Editing an antibody against ketosteroid isomerase

The target is ketosteroid isomerase from Rickettsiales: MINYQNIKDLFSNLENNNSAEFFKNVADNVEWKVMGQHPLGGLYNSKESFLESTFHRLNKILKDGVILKVNDIFIDERKNVAIVEMDSISIAKDGKPFDNIYCWIVHFNDQVITKVHAYVDSALVKQLIEENE

The starting antibody Fv, numbered sequentially along each chain: VH: EVQLVQSGAEVKKPGESLKISCKGSGYTFTDSVISWVRQMPGKGLEWMGFIKIIYSTTNYAPSFQGQVTISADKSISTAYLQWSSLKASDTAMYYCARGPYFKRDGGFDSWGQGTLVTVSS VL: DIQMTQSPSSLSASVGDRVTITCRASQSIIHVLAWYQQKPGKAPKLLIYAAAFLQSGVPSRFSGSGSGTDFTLTISSLQPEDFATYYCQQLLHEPYTFGQGTKVEIK

Modelled complex:
């Protein structure tokens, strides 16, 4: 079952610029919904499509890729769900900080992520893409 | 403008308790993390720990875990650093400092003026 | 814990000199590093955040560079008011450790 320390350890991979290690815990057929009206918004029905449309796309315009620092973790043990609040600490290739904020509602089957609802500041994503693509 | 105002200097004896304060103004206090930083006489800066104001959750540097208590009172926009039993080695300047809750790559952008704590027998 | 090592521990320089202070992390901190100036009897003041970003109100003679483990603070033309002790701090992982400080003395 998920617990605070396991979730903290998993998400530390995103803090340490090691997203490849993080995504080893994501199911190939994950359901990942990015909320809001912006270029990255939508429903992704596989890890591959999510990564291509989001992380890989953003890696082209962020100097060190997507780096997310965890602020808080909340756990609903009954639903096997973690709620993770994060800040982006990435810097765009134009030199400006990408100071976005995130809330991911992360559903697990055992220790594997199977469903995510990702909430972001849509205006900041839109601005980043418009200014750097 | 953002300000952090600390309580005044303290002269104490070993074994006494002490609670010093850091009052924030000019911003939404609950949006912040307040850190405490020790500077012993003639020495450098040491991060002691922080409190996430919105949830009153704390994290301490290992050497300060169990040695001090960090707390806050949201209703008066004030964070606290507290000792239950002071030691002579606690003699130092103590600073509070602020960083935005959702921007962790920023430095501590506002500092209190410091509280000198002197513990002597 | 991530150790932060500054070099040099102290230096003396003349007004107008270019001064370079280095900070080395015991492991990668990407760019999550701040620089502070502390004058005697005063609280530290933030100069640089995220390794290279100048804090509002800080003179442009201050600059920062580096990523990974090696970082540099540069004062392009030292002024009399720059007499102070300078600290780096990593902000990637708790505890948020400081370097031991570099004292800059004006000749």
């Amino acid at each position: 079952m998920i617990n605070y320390q396991n979730i903290k350890d998993l998400f530390s991979n995103l803090e340490n610029n090691n997203s490849a290690e993080f995504f080893k815990n994501v199911a190939d057929n994950v359901e990942w919904k990015v909320m809001g009206q912006h270029p990255l918004g939508g429903l992704y029905n596989s890890k591959e499509s999510f990564l291509e449309s989001t992380f890989h796309r953003l890696n082209k315009i962020l100097k060190d890729g997507v780096i997310l620092k965890v602020n808080d973790i909340f756990i609903d043990e009954r639903k096997n769900v973690a709620i993770v609040e994060m800040d982006s600490i990435s810097i765009a290739k134009d030199g400006k900080p990408f100071d976005n904020i995130y809330c991911w509602i992360v559903h697990f089957n055992d220790q594997v992520i199977t469903k995510v609802h990702a909430y972001v500041d849509s205006a900041l994503v839109k601005q980043l893409i418009e200014e750097n693509e | 403008e953002v300000q952090l105002v600390q309580s005044g200097a303290e002269v104490k004896k070993p074994g006494e308790s002490l609670k010093i304060s850091c009052k924030g103004s000019g911003y939404t206090f609950t949006d912040s993390v307040i850190s405490w930083v020790r500077q012993m006489p003639g020495k450098g800066l040491e991060w002691m720990g922080f409190i996430k104001i919105i949830y009153s959750t704390t994290n301490y540097a290992p050497s300060f875990q169990g040695q001090v208590t960090i707390s806050a009172d949201k209703s008066i926009s004030t964070a606290y650093l507290q000792w239950s039993s002071l030691k002579a080695s606690d003699t130092a300047m103590y600073y509070c400092a602020r960083g935005p809750y959702f921007k962790r790559d920023g430095g501590f952008d506002s500092w209190g003026q410091g509280t000198l704590v002197t513990v002597s027998s | 814990d991530i150790q932060m090592t500054q070099s040099p521990s102290s230096l003396s320089a003349s007004v107008g000199d270019r001064v370079t202070i280095t900070c080395r992390a015991s492991q990668s901190i990407i760019h999550v590093l701040a620089w502070y100036q502390q004058k005697p009897g005063k609280a530290p003041k933030l100069l640089i955040y995220a390794a290279a970003f100048l804090q509002s109100g800080v003179p442009s003679r201050f600059s920062g560079s580096g990523s990974g483990t090696d970082f540099t603070l540069t004062i392009s033309s030292l002024q009399p008011e720059d007499f102070a002790t300078y600290y780096c701090q990593q902000l990637l992982h708790e505890p948020y450790t400081f370097g031991q400080g570099t004292k800059v003395e004006i000749k």

All structures and binding changes here are computational predictions, not measurements.

1. Heavy R104→Y + light I30→N is predicted to be very harmful. Heavy R104 starts with no stable target contact, while light I30 rests against target D64 and I67. A polar asparagine may suit I67 poorly, but the mutant cannot be placed reliably on the target, and neither edit can be blamed alone.

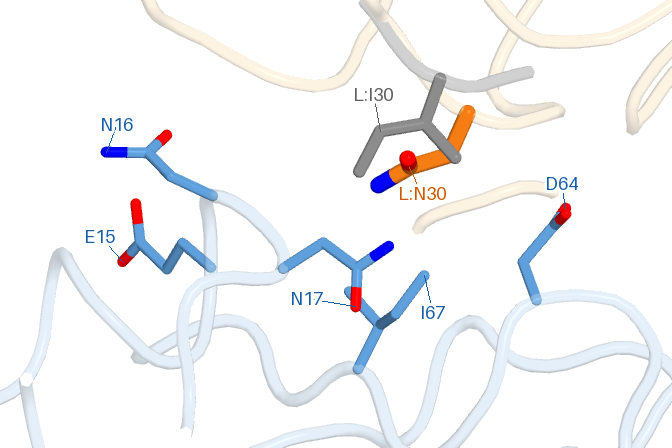
Light I30→N, with the old side chain in gray, the new one in orange, and target residues including N16, D64 and I67 in blue. Only one of the repeated predictions is pictured each time, with dashes for its possible hydrogen bonds; a bond that most other predictions lack is treated as absent in the text.

2. Heavy Y101→W gives a large predicted loss. This CDR-H3 tyrosine lies against target N71 and hydrogen-bonds to the acidic D72 and E85. Tryptophan is bulkier and has no hydroxyl, so it may not fit this polar spot, though no dependable structure emerges to check.

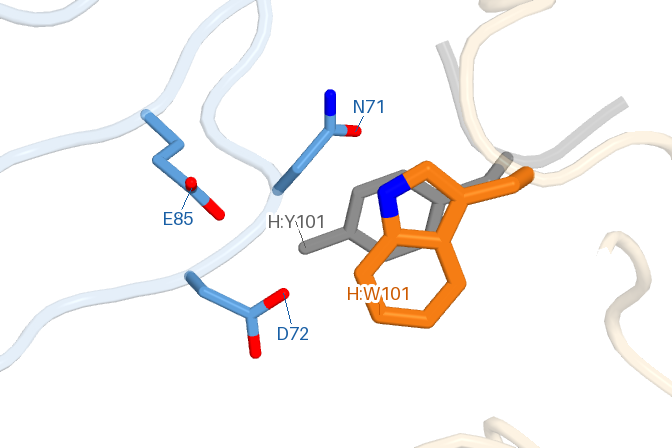
Heavy Y101→W beside target N71, D72 and E85.

3. Heavy K103→L is predicted to be harmless but no better, and is not kept. Leucine preserves the backbone hydrogen bond to target D87 and adds packing on K69, D87 and I89. The antibody shifts, and heavy R104 gains a salt bridge to target D121 while light H31 and H93 lose hydrogen bonds. These changes plausibly cancel.

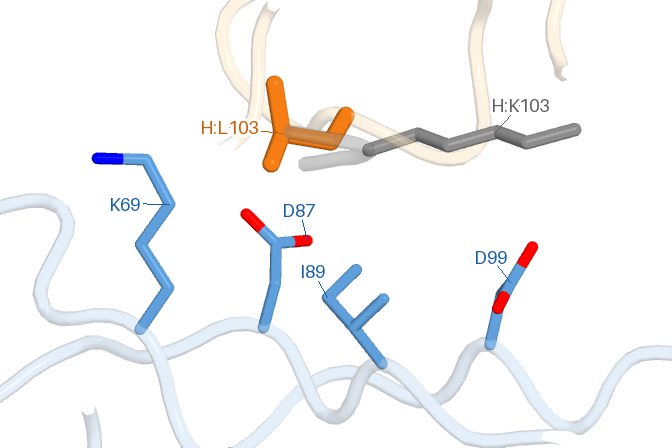
Heavy K103→L among target K69, D87, I89 and D99.

4. For heavy Y55→L + heavy Y101→A, the predicted loss is large. The edits remove one ring that sits on target D72 and F74, and another whose hydroxyl can bond to D72 and E85. Smaller, nonpolar side chains probably serve this patch poorly, but the mutant's position is too uncertain to show new contacts.

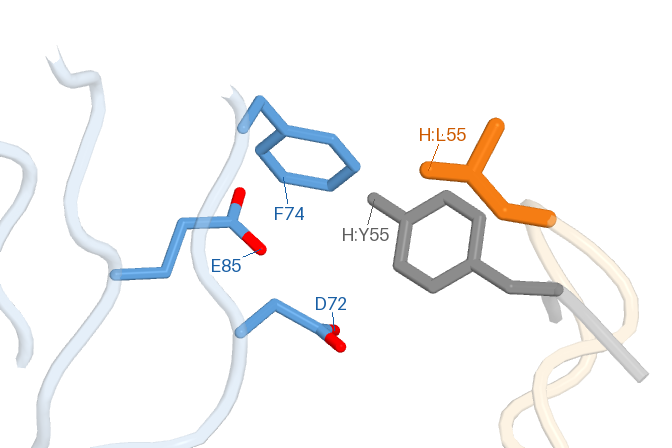
Heavy Y55→L near target D72, F74 and E85.

5. Heavy K103→H + heavy R104→Y + light H31→I + light F53→I is predicted to be harmful. Heavy H103 adds hydrogen bonds to target D99, and heavy Y104 settles against target K69, D87 and I89. However, light I31 loses histidine's bond to the target I89 backbone, and light I53 gives up the ring's packing on target I91 and P97. The light chain's losses may outweigh the new contacts.

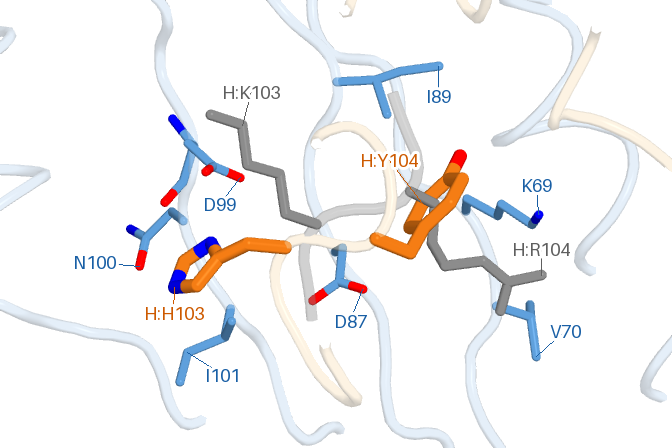
Heavy K103→H + heavy R104→Y with target K69, D87, I89, D99 and I101.

6. Heavy D105→Y brings a predicted gain and becomes the best design so far. Aspartate only grazes target I89, whereas tyrosine hydrogen-bonds to the backbone of I89 and S90 and lies against both, as well as P97. A large, uncharged ring seems better matched to this partly hydrophobic loop surface.

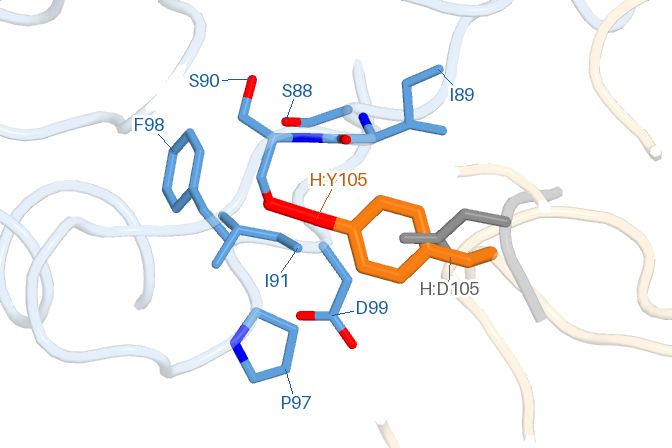
Heavy D105→Y beside target I89, S90 and P97.

7. Light F53→Y + light L92→D, made with heavy Y105 in place, is predicted to be very harmful. Light Y53 stays on target P97 but leaves I91, and light H93 loses its bond to target N16. Light D92, like the leucine before it, makes only glancing contact. These modest changes do not fully explain so large a drop.

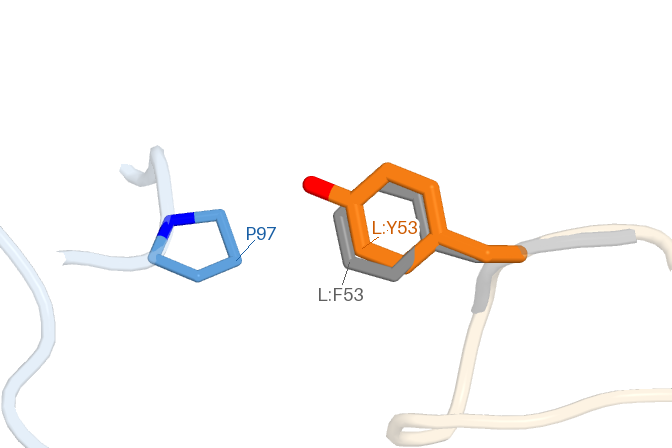
Light F53→Y near target P97, with the old binder overlaid on the new pose.

8. Heavy F102→R + heavy K103→D + heavy Y105→A + light L91→A produces a large predicted loss. Heavy R102 turns packing on target E85 and D87 into salt bridges, but heavy D103 puts a negative charge beside target D99, and heavy A105 gives up tyrosine's loop contacts. Light 91 has little contact either way. Repulsion and lost packing could outweigh the new bridges.

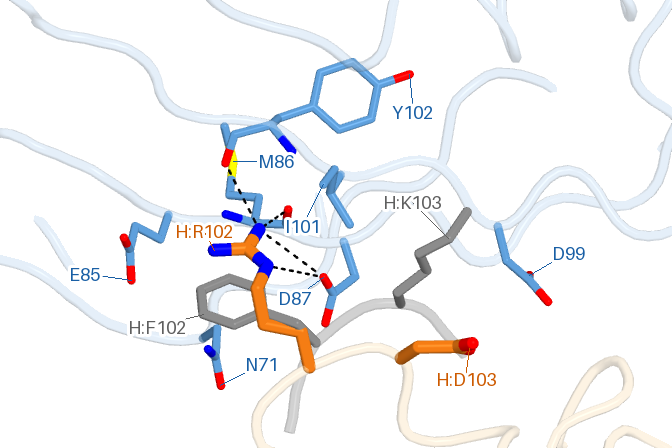
Heavy F102→R + heavy K103→D among target E85, D87, D99 and I101.

9. Heavy K103→T is predicted to be harmful. In the best design so far, lysine leans on target I101 and bonds through its backbone to D87. Threonine does neither. Leucine kept that bond earlier, so the trouble may be threonine's short, beta-branched shape more than the missing charge.

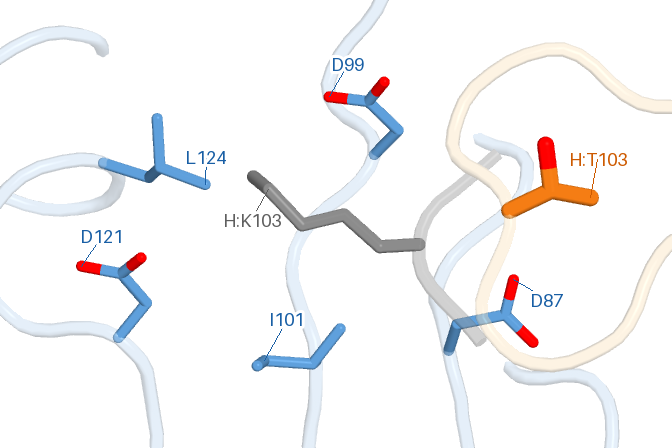
Heavy K103→T near target D87, D99 and I101.

10. With heavy Y101→F, the result is a predicted loss. Removing the hydroxyl removes the hydrogen bond to target D72, and light H31 and F53 also lose contacts with target I89 and I91. Heavy Y55 gains a bond to target E85, apparently too little to compensate. Together with the tryptophan mutant, this suggests that an aromatic ring alone is not enough.

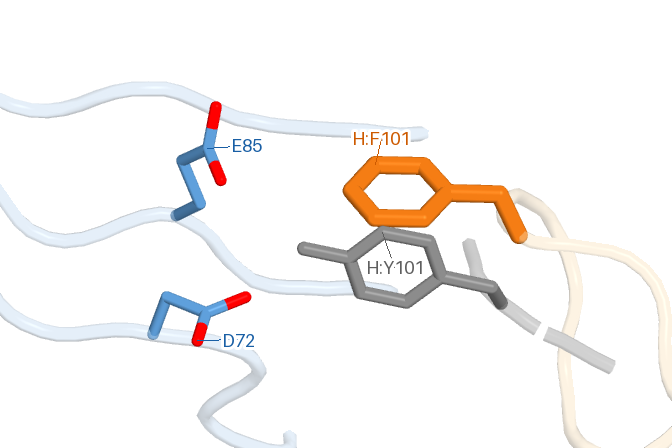
Heavy Y101→F beside target D72 and E85.

11. Heavy K103→R + heavy G106→R is predicted to be helpful, and both edits join heavy Y105 in the best design so far. Heavy R103 keeps lysine's contacts and adds a salt bridge to target D99 and a hydrogen bond to its backbone. Heavy R106 also pairs with D99, where glycine had no stable contact. Positive charge around this acid likely helps, though each edit's share is unknown.

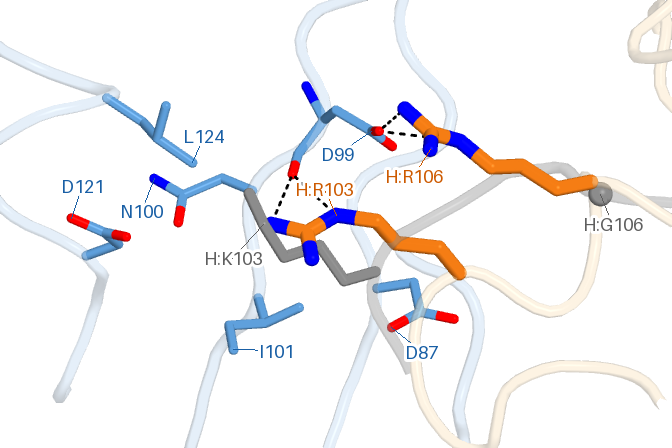
Heavy K103→R + heavy G106→R with target D87, D99 and I101.

12. Heavy Y101→V + heavy R103→L + heavy Y105→D + light I30→V comes out as a large predicted loss. Heavy V101 drops the bonds to target D72 and E85, heavy L103 loses the salt bridge to target D99, and heavy D105 scarcely reaches target I89. Light V30 still sits on target I67, so the heavy edits are the likelier cause.

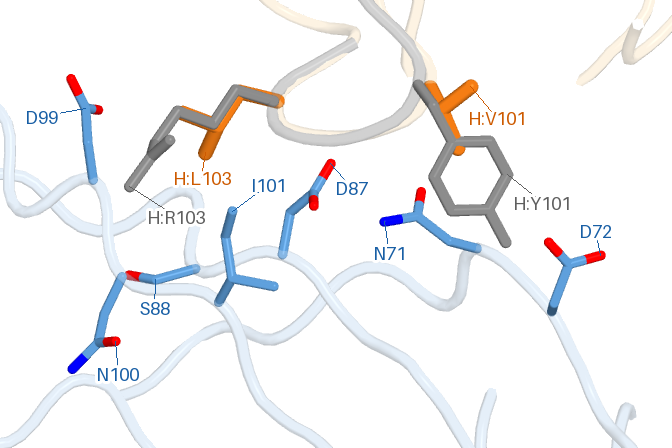
Heavy R103→L + heavy Y101→V among target N71, D72, D87, D99 and I101.

13. Heavy R104→Y is predicted to be neutral, so arginine stays. Tyrosine gives up hydrogen bonds to target N71 and D87, but heavy K52 regains a bond to the N71 backbone, and heavy F102 now presses on both residues. The neighbors appear able to fill in.

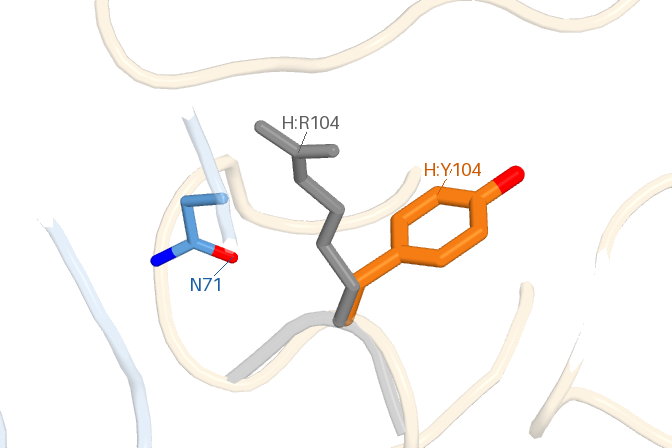
Heavy R104→Y beside target N71.

14. Heavy Y55→D + heavy F102→L is predicted to be very harmful. Heavy 55 loses its packing on target D72 and F74 and its bond to E85, and now sets an acid beside D72. Heavy L102 keeps contact with target I101 but not E85. Charge repulsion and the removal of both rings plausibly contribute.

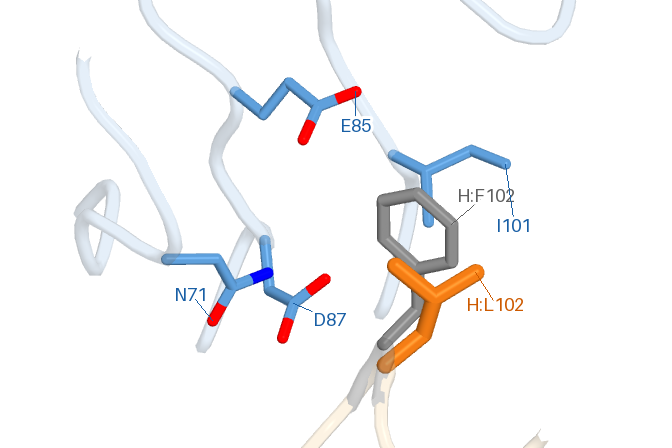
Heavy F102→L near target N71, E85, D87 and I101.

15. Heavy S56→G + heavy G99→S + heavy Y105→F + light L92→K yields a predicted gain and is kept. Light K92 retains leucine's backbone bond to target K69 and adds hydrogen bonds to N16 and the E15 backbone, in a target helix. Heavy F105 stays on target I89 and trades a bond to D99 for packing, while heavy Y101 loses its bond to target D72. Heavy 56 and 99 have no stable target contact before or after. The lysine is a plausible contributor, but no mutant isolates it.

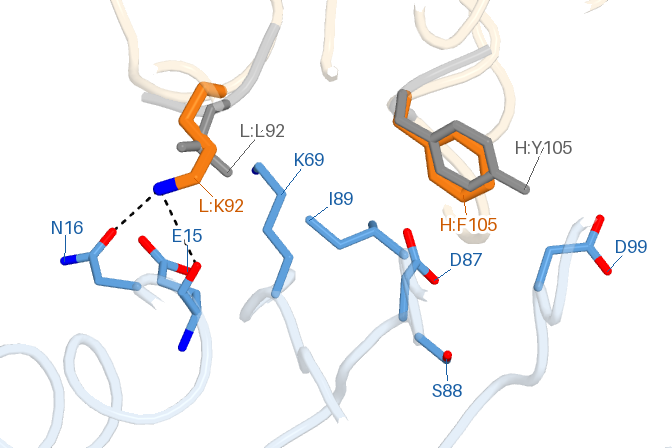
Heavy Y105→F + light L92→K with target E15, N16, K69, I89 and D99.

Mutant 15 is the overall best, a large predicted gain over the start. It carries heavy S56→G + G99→S + K103→R + D105→F + G106→R, along with light L92→K, and its interface is modelled with confidence.

Its sequence is: VH: EVQLVQSGAEVKKPGESLKISCKGSGYTFTDSVISWVRQMPGKGLEWMGFIKIIYGTTNYAPSFQGQVTISADKSISTAYLQWSSLKASDTAMYYCARSPYFRRFRGFDSWGQGTLVTVSS VL: DIQMTQSPSSLSASVGDRVTITCRASQSIIHVLAWYQQKPGKAPKLLIYAAAFLQSGVPSRFSGSGSGTDFTLTISSLQPEDFATYYCQQLKHEPYTFGQGTKVEIK

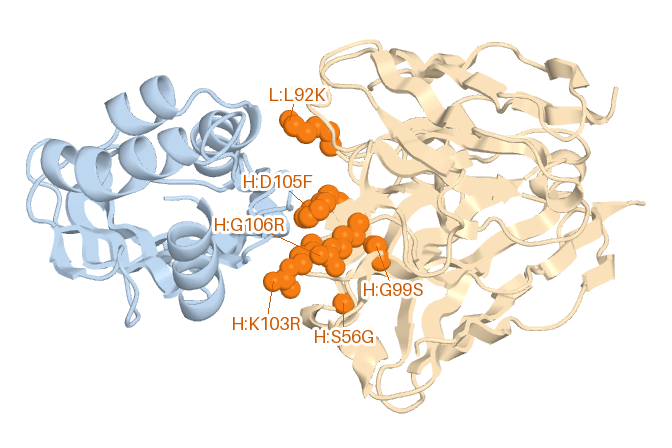
The whole final complex, with the target in pale blue, the binder in pale orange, and side chains that differ from the start as orange spheres.

The predictions favor a binder that meets this target's acids with hydrogen-bond donors and positive charge, and covers nearby hydrophobic residues with rings. On the strands, heavy K52 pairs with target D72, heavy Y55 covers target D72 and F74, and heavy Y101 and F102 meet target E85. Tyrosine at heavy 101 is especially well supported, since even phenylalanine and tryptophan bring predicted losses. Toward the loops, the favored arrangement is an aromatic side chain at heavy 105 over target I89 and arginines at heavy 103 and 106 around target D99, with heavy 103 keeping its backbone bond to target D87. Heavy 104 accepts arginine or tyrosine.

The light chain evidence comes only from combined edits, but it favors hydrophobic light I30 on target I67, light H31 and F53 along target I89, I91 and P97, and a long donor such as lysine at light 92 reaching target E15 and N16. The predictions argue against placing acids beside target D72 or D99, shrinking the interface's aromatic residues, or putting threonine at heavy 103.